Engineer: The target is a serine/threonine protein kinase from an unclassified Streptomyces, possibly just one domain of it: MRLRRPASTAAAAVAIAAATALAASPAHAAEQWITFSYESPSGGWGYSTVTTGTSLKQLTCDQGTPDGLRTVSHLTMPNGNVHTLHASQGSGKCIDGSYSPMRGTYTLRVCLRNGAYGTDRHCDQNTFQY

The starting binder is an antibody Fv: VH: QVQLQESGPGLVAPSQSLSITCTVSGFSLTRYVINWVRQPPGKGLEWLGMITGQGSTYYNSALKSRLSISKDNSKSQVFLKMNSLHTDDTARYYCARGTFMGLDYWGQGTTLTVSS VL: DIVLTQSPASLSASVGETVTITCRASGNINNNLAWYQQKQGKSPQLLVYYASKLADGVPSRFSGSGSGTQYSLKINSLQPDDFGSYYCQHRFRIPITFGGGTKLEIK

Structure prediction before any mutation:
């Protein structure tokens, strides 16, 4: 008669295992894209990468000869939202952002800019599918 | 004025590890990307990986489990390590500077032979 | 991964001729393509970037073209110094890859 020890303890362990199984959904292999700006007359340039995974990482880096310009990247998401990052701490410095990944078409544009409110110059862009 | 120079062991036995040093001058490693490329005898170029100015690394997916790239900015040196060598890893190994244009300056390369 | 297929694998041409080497990508690379020249026993040298822009010091008889998945390097009026191997390379996504190369022999 009994005792009801057997099923209730196993049921609790099964519930924990079921939650763990849901959390173990297969992750996709990371994919990565890169875009460069053109060079300014003073020899500055920049780049941005997009890396997929459990989150989507946008990295933007200022590079080349220090020229007083910042690197600005614009990531257009498949839903039309745009994420803008400013690498403004000098040549060799980077900034990142992280977002929920989604499947579809992305556009990554990388420019140089004088100050936060200046005009984008020396831009290039790439369109890619994820 | 921009220069890159590779140095390595020359001859290594299978299953051992490769370590090659790229010494640079005329530019700062914090402002440029360094790429590693190899070329087997009589064959084409194969990209191995790169290290950015901030130290982020990216690798050839087929070799990623065996590769490690690091650098010492103060010594102007970039390091390539490859584990578990095969005879197929016999090649000339180059480091090259990466910019918005591509690989604009290359070292002369250093030859690695993997044989018993 | 994006695979770059170059053709022809080799070719011979006379001084003064015009040749075209092609590079086909297995997926769209949005003009993120470079061309390199490698003379025998030397390191590669950058010729073209962004599919069509000449690197500094490259003679204007070299030109690059193409878009999407199809790209070409054209060499007008071949000179004796143009003999060697030519490689395309993309930098659109990781891993970065090279084409298999084209060997150009000058008679």
């Amino acid at each position: 008669m009994r005792l009801r020890r057997p099923a209730s303890t196993a049921a609790a362990a099964v519930a924990i295992a079921a939650a763990t199984a849901l959390a173990a959904s297969p992750a996709h292999a990371a994919e990565q894209w890169i875009t460069f700006s053109y060079e300014s007359p003073s020899g500055g340039w920049g780049y941005s990468t997009v890396t997929t995974g459990t989150s989507l990482k946008q990295l933007t880096c200022d590079q080349g000869t220090p020229d007083g310009l910042r690197t600005v990247s614009h990531l257009t998401m498949p839903n039309g939202n745009v994420h803008t990052l400013h690498a403004s701490q000098g040549s060799g410095k980077c900034i990142d952002g992280s977002y929920s990944p989604m499947r579809g078409t992305y556009t990554l544009r990388v420019c140089l800019r004088n100050g936060a409110y200046g005009t984008d110059r020396h831009c290039d862009q790439n369109t890619f599918q994820y | 004025q921009v220069q890159l120079q590779e140095s390595g062991p020359g001859l290594v036995a299978p299953s051992q590890s490769l370590s090659i040093t790229c010494t640079v001058s005329g530019f700062s490693l914090t402002r440029y990307v360094i790429n590693w490329v190899r070329q087997p005898p009589g064959k084409g170029l194969e990209w191995l990986g790169m290290i950015t100015g901030q130290g982020s690394t990216y690798y050839n997916s087929a070799l990623k489990s065996r590769l490690s790239i690091s650098k010492d900015n103060s010594k102007s040196q970039v390091f390539l390590k490859m584990n578990s060598l095969h005879t197929d890893d016999t090649a000339r190994y180059y480091c090259a500077r990466g910019t918005f244009m591509g690989l604009d300056y290359w070292g002369q390369g250093t030859t690695l032979t993997v044989s018993s | 991964d994006i695979v770059l297929t170059q053709s022809p694998a080799s070719l011979s041409a006379s001084v003064g001729e015009t040749v075209t080497i092609t590079c086909r990508a297995s997926g769209n690379i949005n003009n993120n393509l470079a061309w390199y020249q490698q003379k025998q026993g030397k390191s590669p040298q950058l010729l073209v970037y962004y599919a069509s822009k000449l690197a500094d010091g490259v003679p204007s008889r070299f030109s690059g073209s193409g878009s999407g998945t199809q790209y070409s390097l054209k060499i007008n009026s071949l000179q004796p110094d143009d003999f060697g191997s030519y490689y395309c390379q993309h930098r659109f996504r990781i891993p970065i890859t090279f084409g298999g190369g084209t060997k150009l022999e000058i008679k």

Where do they meet?

Analyst: Every structure and outcome here is a prediction, with no binding measurements behind it. Numbering runs sequentially along each chain. The light chain lies against target strands carrying E31, W33, I34, F36, N126 and F128. The heavy chain covers target strand residues W45 and Y47 and the loops around E39 and G64.

Engineer: Round 1 takes heavy-chain F to Y at position 100 and light-chain K to F at position 53. The phenylalanine rests against target E39 and W45, the lysine against target Y38. What happens?

Analyst: Predicted affinity is lower, so the starting Fv remains the working design. The tyrosine adds a hydrogen bond to E39, but light-chain F53 only grazes Y38, and heavy-chain Y32 loses W45. Those losses may outweigh the bond, though either mutation could be responsible.

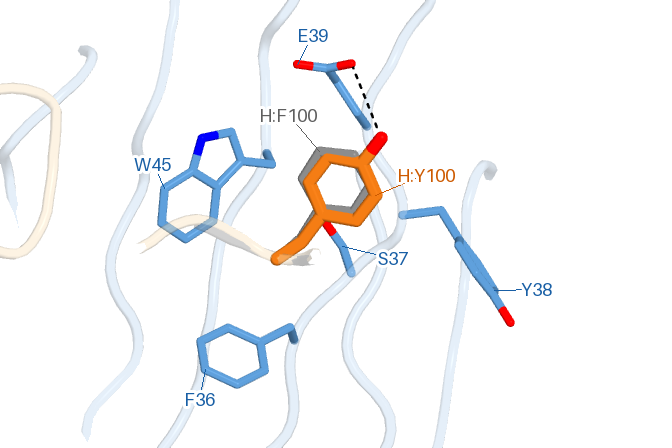
Heavy-chain F to Y at position 100, with the old side chain gray, the new one orange, and target residues including E39 and W45 blue. In every panel, a dashed line is a polar contact in that particular model; the text follows the consensus of the predictions, so the two can differ.

Engineer: Round 2 pairs heavy-chain T to M at position 99 with light-chain N to D at position 30. The threonine touches target W45, and the asparagine hydrogen-bonds to the backbone of target T127.

Analyst: Predicted affinity is far lower, and both are dropped. No reliable pose emerges, so the new contacts are unknown. Methionine may crowd the site, or aspartate may fail to replace an amide's hydrogen bond.

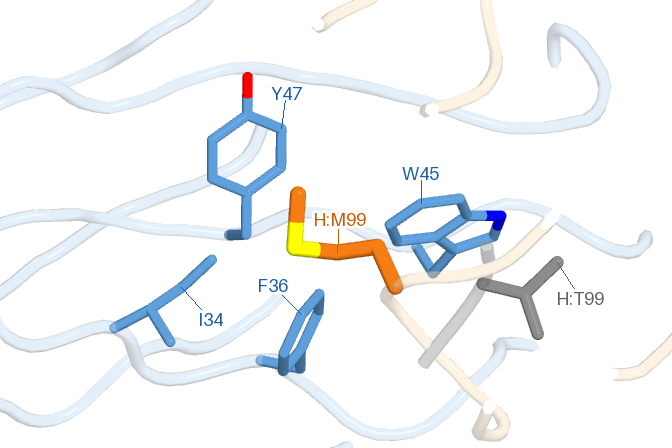
Heavy-chain T to M at position 99, overlaid on the earlier pose beside target I34, F36, W45 and Y47.

Engineer: Round 3 tries light-chain N to T at position 30, again the partner of target T127, with heavy-chain R to Q at position 31. That arginine lies against target G64, P66 and S91, with a backbone hydrogen bond to G64.

Analyst: The pair has lower predicted affinity and is not kept. Glutamine preserves the arginine's contacts, while threonine bonds to target N126 instead of T127. The pose shifts, and light-chain Y50 meets target D124. Losing the T127 bond may matter, but its effect is not isolated.

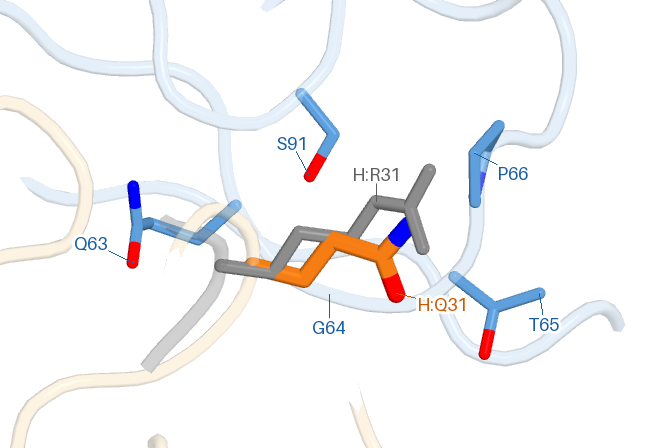
Heavy-chain R to Q at position 31, near target G64, P66 and S91.

Engineer: Round 4 is heavy-chain V to P at position 33, in CDR-H1, where valine only brushes target Y47.

Analyst: Predicted affinity is higher, and proline enters the working design. Its ring sits against target W45. It probably offers the indole a compact nonpolar partner, and may also steady the loop.

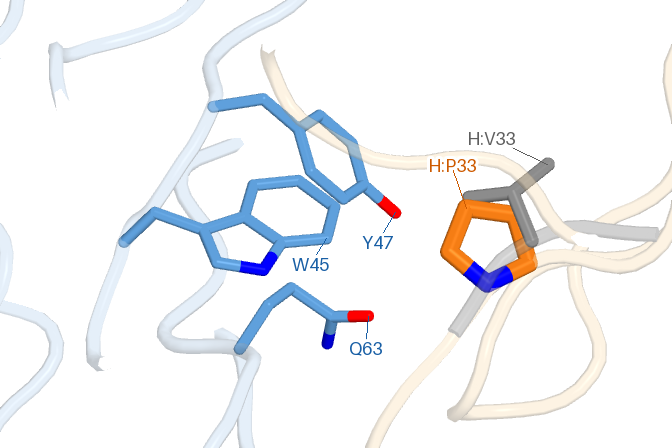
Heavy-chain V to P at position 33, with target W45, Y47 and Q63.

Engineer: What about round 5, light-chain N to R at position 32? This CDR-L1 asparagine hydrogen-bonds to target N126.

Analyst: Predicted affinity comes out far lower, so asparagine stays. Arginine forms a salt bridge with target D124, bonds to the backbone of Q125 and leans on N126. Light-chain N30 and Y50 gain hydrogen bonds too. These contacts don't explain the result, though losing the original bond and confining a long, charged side chain may be costly.

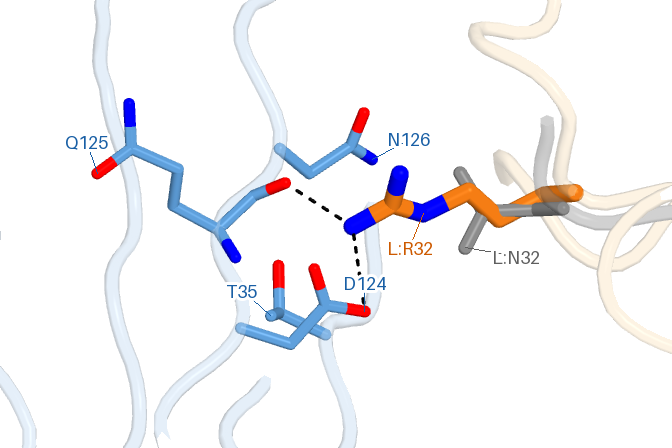
Light-chain N to R at position 32, beside target D124, Q125 and N126.

Engineer: Round 6 repeats that mutation and adds heavy-chain T to A at position 30, where threonine skims target Q63 and G92.

Analyst: Again predicted affinity is far lower, and neither is retained. Alanine stays at the margin, and arginine makes the same contacts as before. Round 5 suggests that arginine alone is enough to cause the drop.

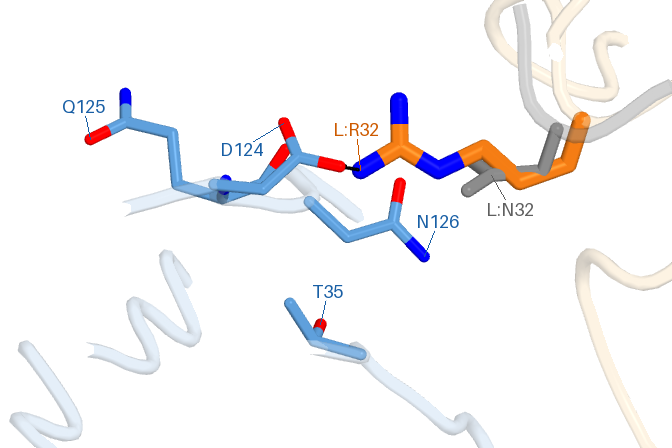
Light-chain N to R at position 32 in the paired variant, with target T35, D124, Q125 and N126.

Engineer: Round 7 changes light-chain R to H at position 91, a CDR-L3 residue resting on target F36.

Analyst: Histidine gives far lower predicted affinity, so the working design keeps arginine. The F36 contact survives, leaving the cause unclear. Arginine's reach or positive charge may suit that aromatic ring better than a shorter, mostly neutral histidine.

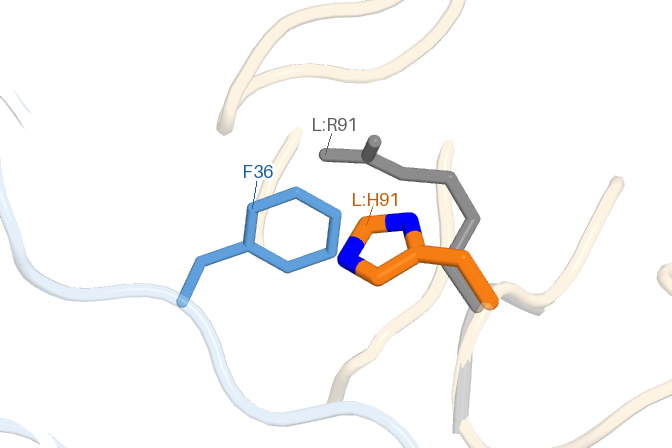
Light-chain R to H at position 91, next to target F36.

Engineer: Round 8 takes heavy-chain P to A at position 33, replacing the ring that meets target W45.

Analyst: Predicted affinity is lower, and proline stays. Alanine misses W45 and scarcely reaches target Q63. Since valine also lacks the W45 contact, proline's particular shape seems to matter more than being small or nonpolar.

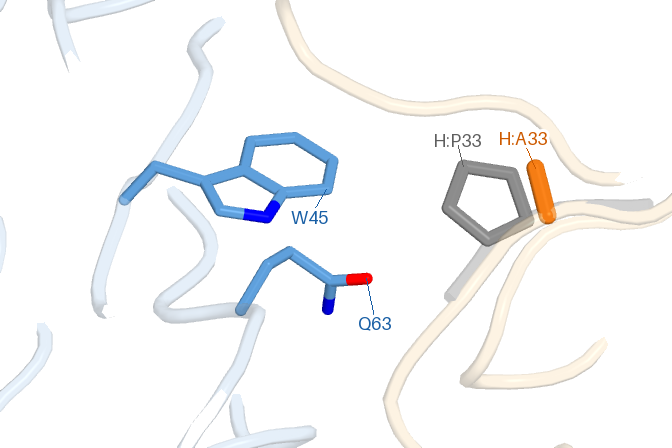
Heavy-chain P to A at position 33, with target W45 and Q63.

Engineer: Round 9 combines heavy-chain M to R at position 101 with light-chain R to K at position 93. The methionine has no lasting target contact. The light-chain arginine forms a salt bridge with target E31 and touches W33.

Analyst: Together they give higher predicted affinity, and both are carried forward. Heavy-chain R101 gains a salt bridge with target E39, and neighbouring F100 now meets target Y38. Light-chain K93 keeps its predecessor's contacts and also lies along E31. The new charge pair is a plausible reason, but neither mutation is tested alone.

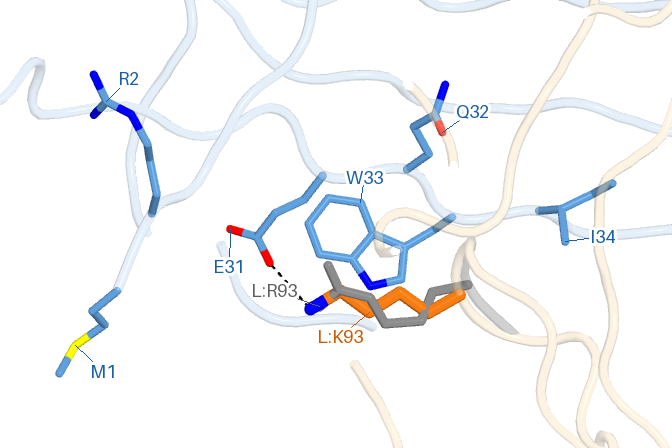
Light-chain R to K at position 93, near target E31, Q32 and W33.

Engineer: Round 10 brings heavy-chain F to P at position 100 and light-chain I to L at position 94. The phenylalanine now contacts target F36, Y38, E39 and W45. The isoleucine touches target Q32, and their backbones hydrogen-bond.

Analyst: Predicted affinity is higher, so both join the working design. Proline keeps F36, E39 and W45 and trades Y38 for target S37, while heavy-chain T99 leaves W45. Leucine reproduces the isoleucine's contacts. Proline may shape CDR-H3 to this patch, although leucine could contribute too.

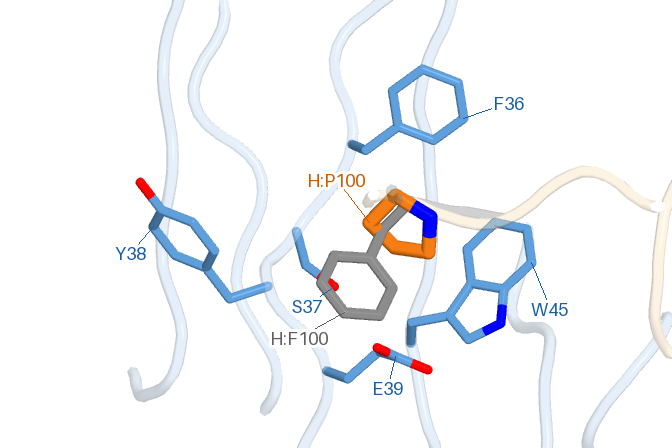
Heavy-chain F to P at position 100, among target F36, S37, Y38, E39 and W45.

Engineer: Round 11 makes two heavy-chain mutations, P to F at position 100 and R to H at position 101. These replace the proline on that patch and the arginine paired with target E39.

Analyst: The result is far lower predicted affinity, and the working design stands. The pose moves, phenylalanine meets target Y38, E39 and W45 but not F36 or S37, and histidine finds no stable partner. Both the altered fit and the missing salt bridge could contribute.

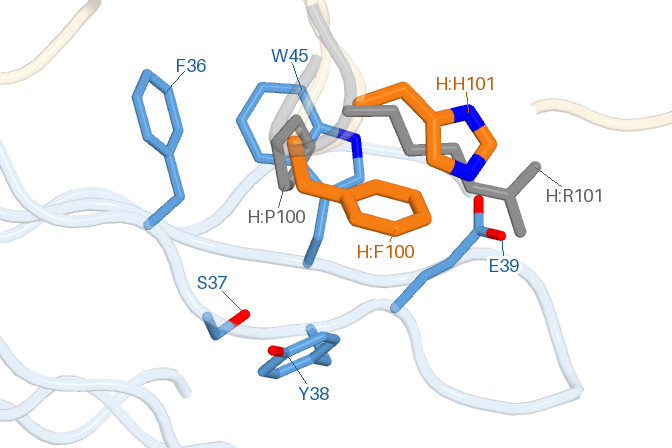
Heavy-chain P to F at position 100 and R to H at position 101, with the old binder overlaid on the new pose near target F36, E39 and W45.

Engineer: Round 12 is light-chain K to S at position 53. By now this lysine only grazes target Y38.

Analyst: Predicted affinity is essentially unchanged, and lysine is retained. Serine makes no persistent contact, suggesting that this CDR-L2 position contributes little in the current design.

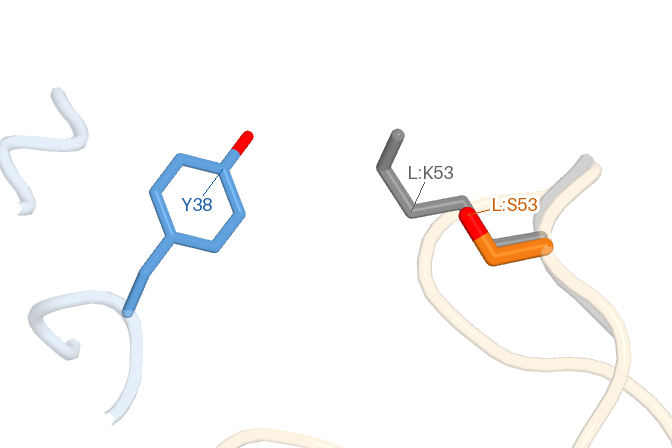
Light-chain K to S at position 53, with target Y38.

Engineer: Round 13 joins heavy-chain T to A at position 30 with light-chain F to E at position 92. The threonine skims target Q63, S91 and G92. The phenylalanine nestles against target W33, N126 and F128, and its backbone bonds to that of I34.

Analyst: Predicted affinity is far lower, so the pair is discarded. Alanine remains peripheral. Glutamate holds only N126, now with a backbone hydrogen bond, and light-chain N30 loses its bond to target T127. A carboxylate probably suits this aromatic patch poorly, though this round cannot separate the mutations.

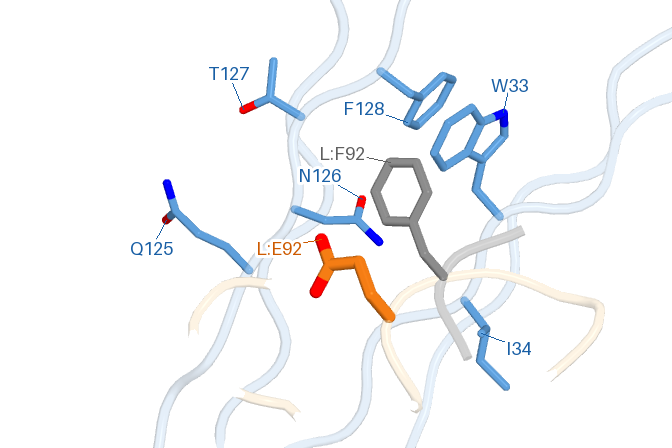
Light-chain F to E at position 92, beside target W33, I34, N126 and F128.

Engineer: Round 14 uses the same light-chain mutation with heavy-chain Q to S at position 54, where glutamine touches target C94.

Analyst: This pair also has far lower predicted affinity and is set aside. Serine keeps C94, and heavy-chain T52 gains a hydrogen bond to target Y47. Glutamate hardly reaches target I34 and N126, the T127 bond disappears again, and light-chain K93 loses its close fit against target E31. The shared glutamate is the likely cause.

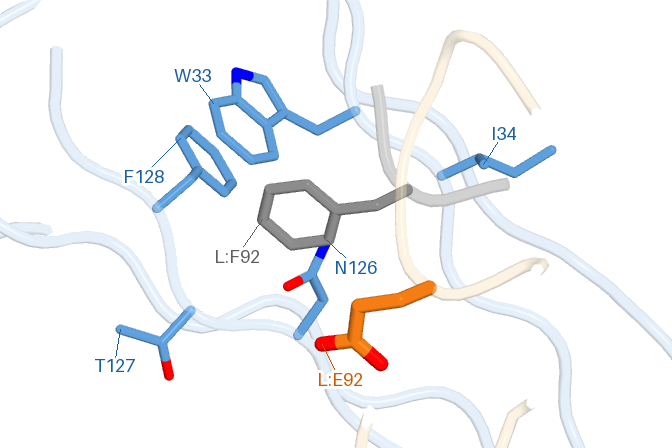
Light-chain F to E at position 92, with target W33, I34, N126, T127 and F128.

Engineer: Round 15 tests heavy-chain T to A at position 30 alone, at the fringe of target Q63, S91 and G92.

Analyst: Predicted affinity stays about the same, and threonine remains. Alanine still brushes Q63 and G92. Its neutrality points to the light-chain glutamate as the source of the loss in round 13.

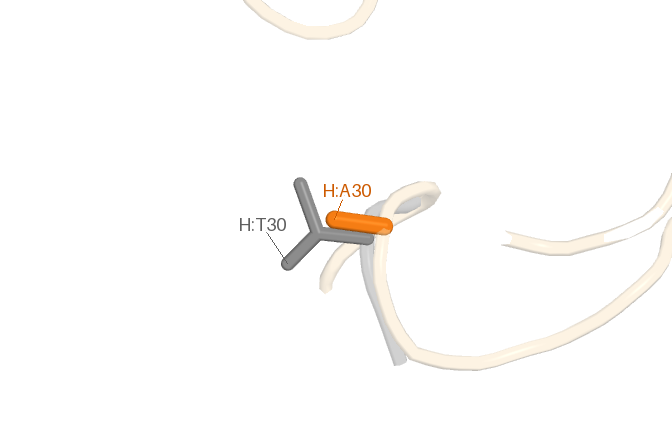
Heavy-chain T to A at position 30, with no target residue near enough to draw.

Engineer: Round 16 changes heavy-chain P to V at position 100, where proline contacts target F36, S37, E39 and W45.

Analyst: With valine, predicted affinity is far lower, so proline is kept. Valine holds the other contacts but misses S37, and heavy-chain Y32 loses W45. Of the residues tried here, only proline engages S37, perhaps because its ring constrains the backbone.

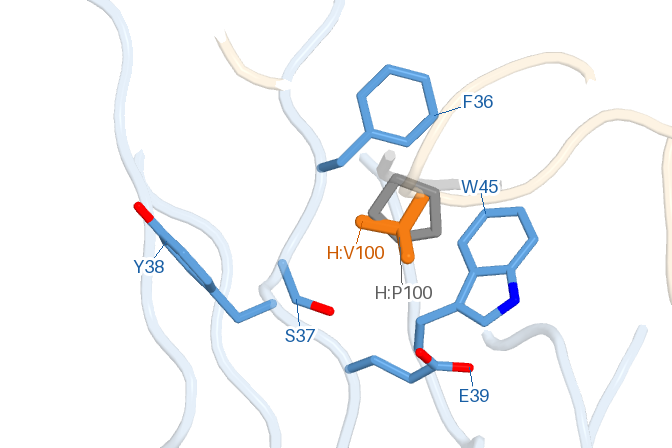
Heavy-chain P to V at position 100, near target F36, S37, E39 and W45.

Engineer: Which design is best overall?

Analyst: The one from round 10, whose predicted affinity is far higher than at the start and whose interface is confidently modelled. Its heavy chain carries V to P at position 33, F to P at position 100 and M to R at position 101. Its light chain carries R to K at position 93 and I to L at position 94.

Its sequence is: VH: QVQLQESGPGLVAPSQSLSITCTVSGFSLTRYPINWVRQPPGKGLEWLGMITGQGSTYYNSALKSRLSISKDNSKSQVFLKMNSLHTDDTARYYCARGTPRGLDYWGQGTTLTVSS VL: DIVLTQSPASLSASVGETVTITCRASGNINNNLAWYQQKQGKSPQLLVYYASKLADGVPSRFSGSGSGTQYSLKINSLQPDDFGSYYCQHRFKLPITFGGGTKLEIK

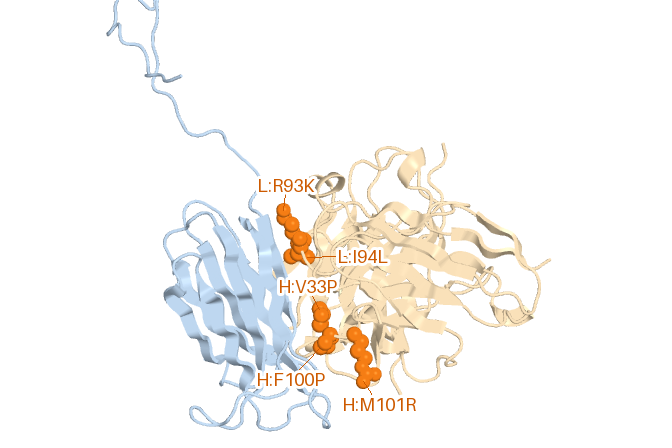
The whole final complex, with the target pale blue, the binder pale orange and side chains that differ from the start as orange spheres.

Engineer: What does this target want from a binder?

Analyst: The predictions favor prolines at heavy-chain positions 33 and 100 against target W45. On the light chain, they favor aromatic F92 against target W33 and F128, R91 on target F36, and the small amide of N32 at target N126. The best design also pairs heavy-chain R101 with target E39, and light-chain K93, N30 and L94 with target E31, T127 and Q32 respectively, though those positions are only tested in paired mutations.

They argue against glutamate at light-chain 92, histidine at 91 and arginine at 32, and against swapping either proline for another small nonpolar residue. Extra polar contacts alone do not ensure higher predicted affinity. What the predictions favor is a close fit to the target's aromatic rings, with positive charges beside its two glutamates.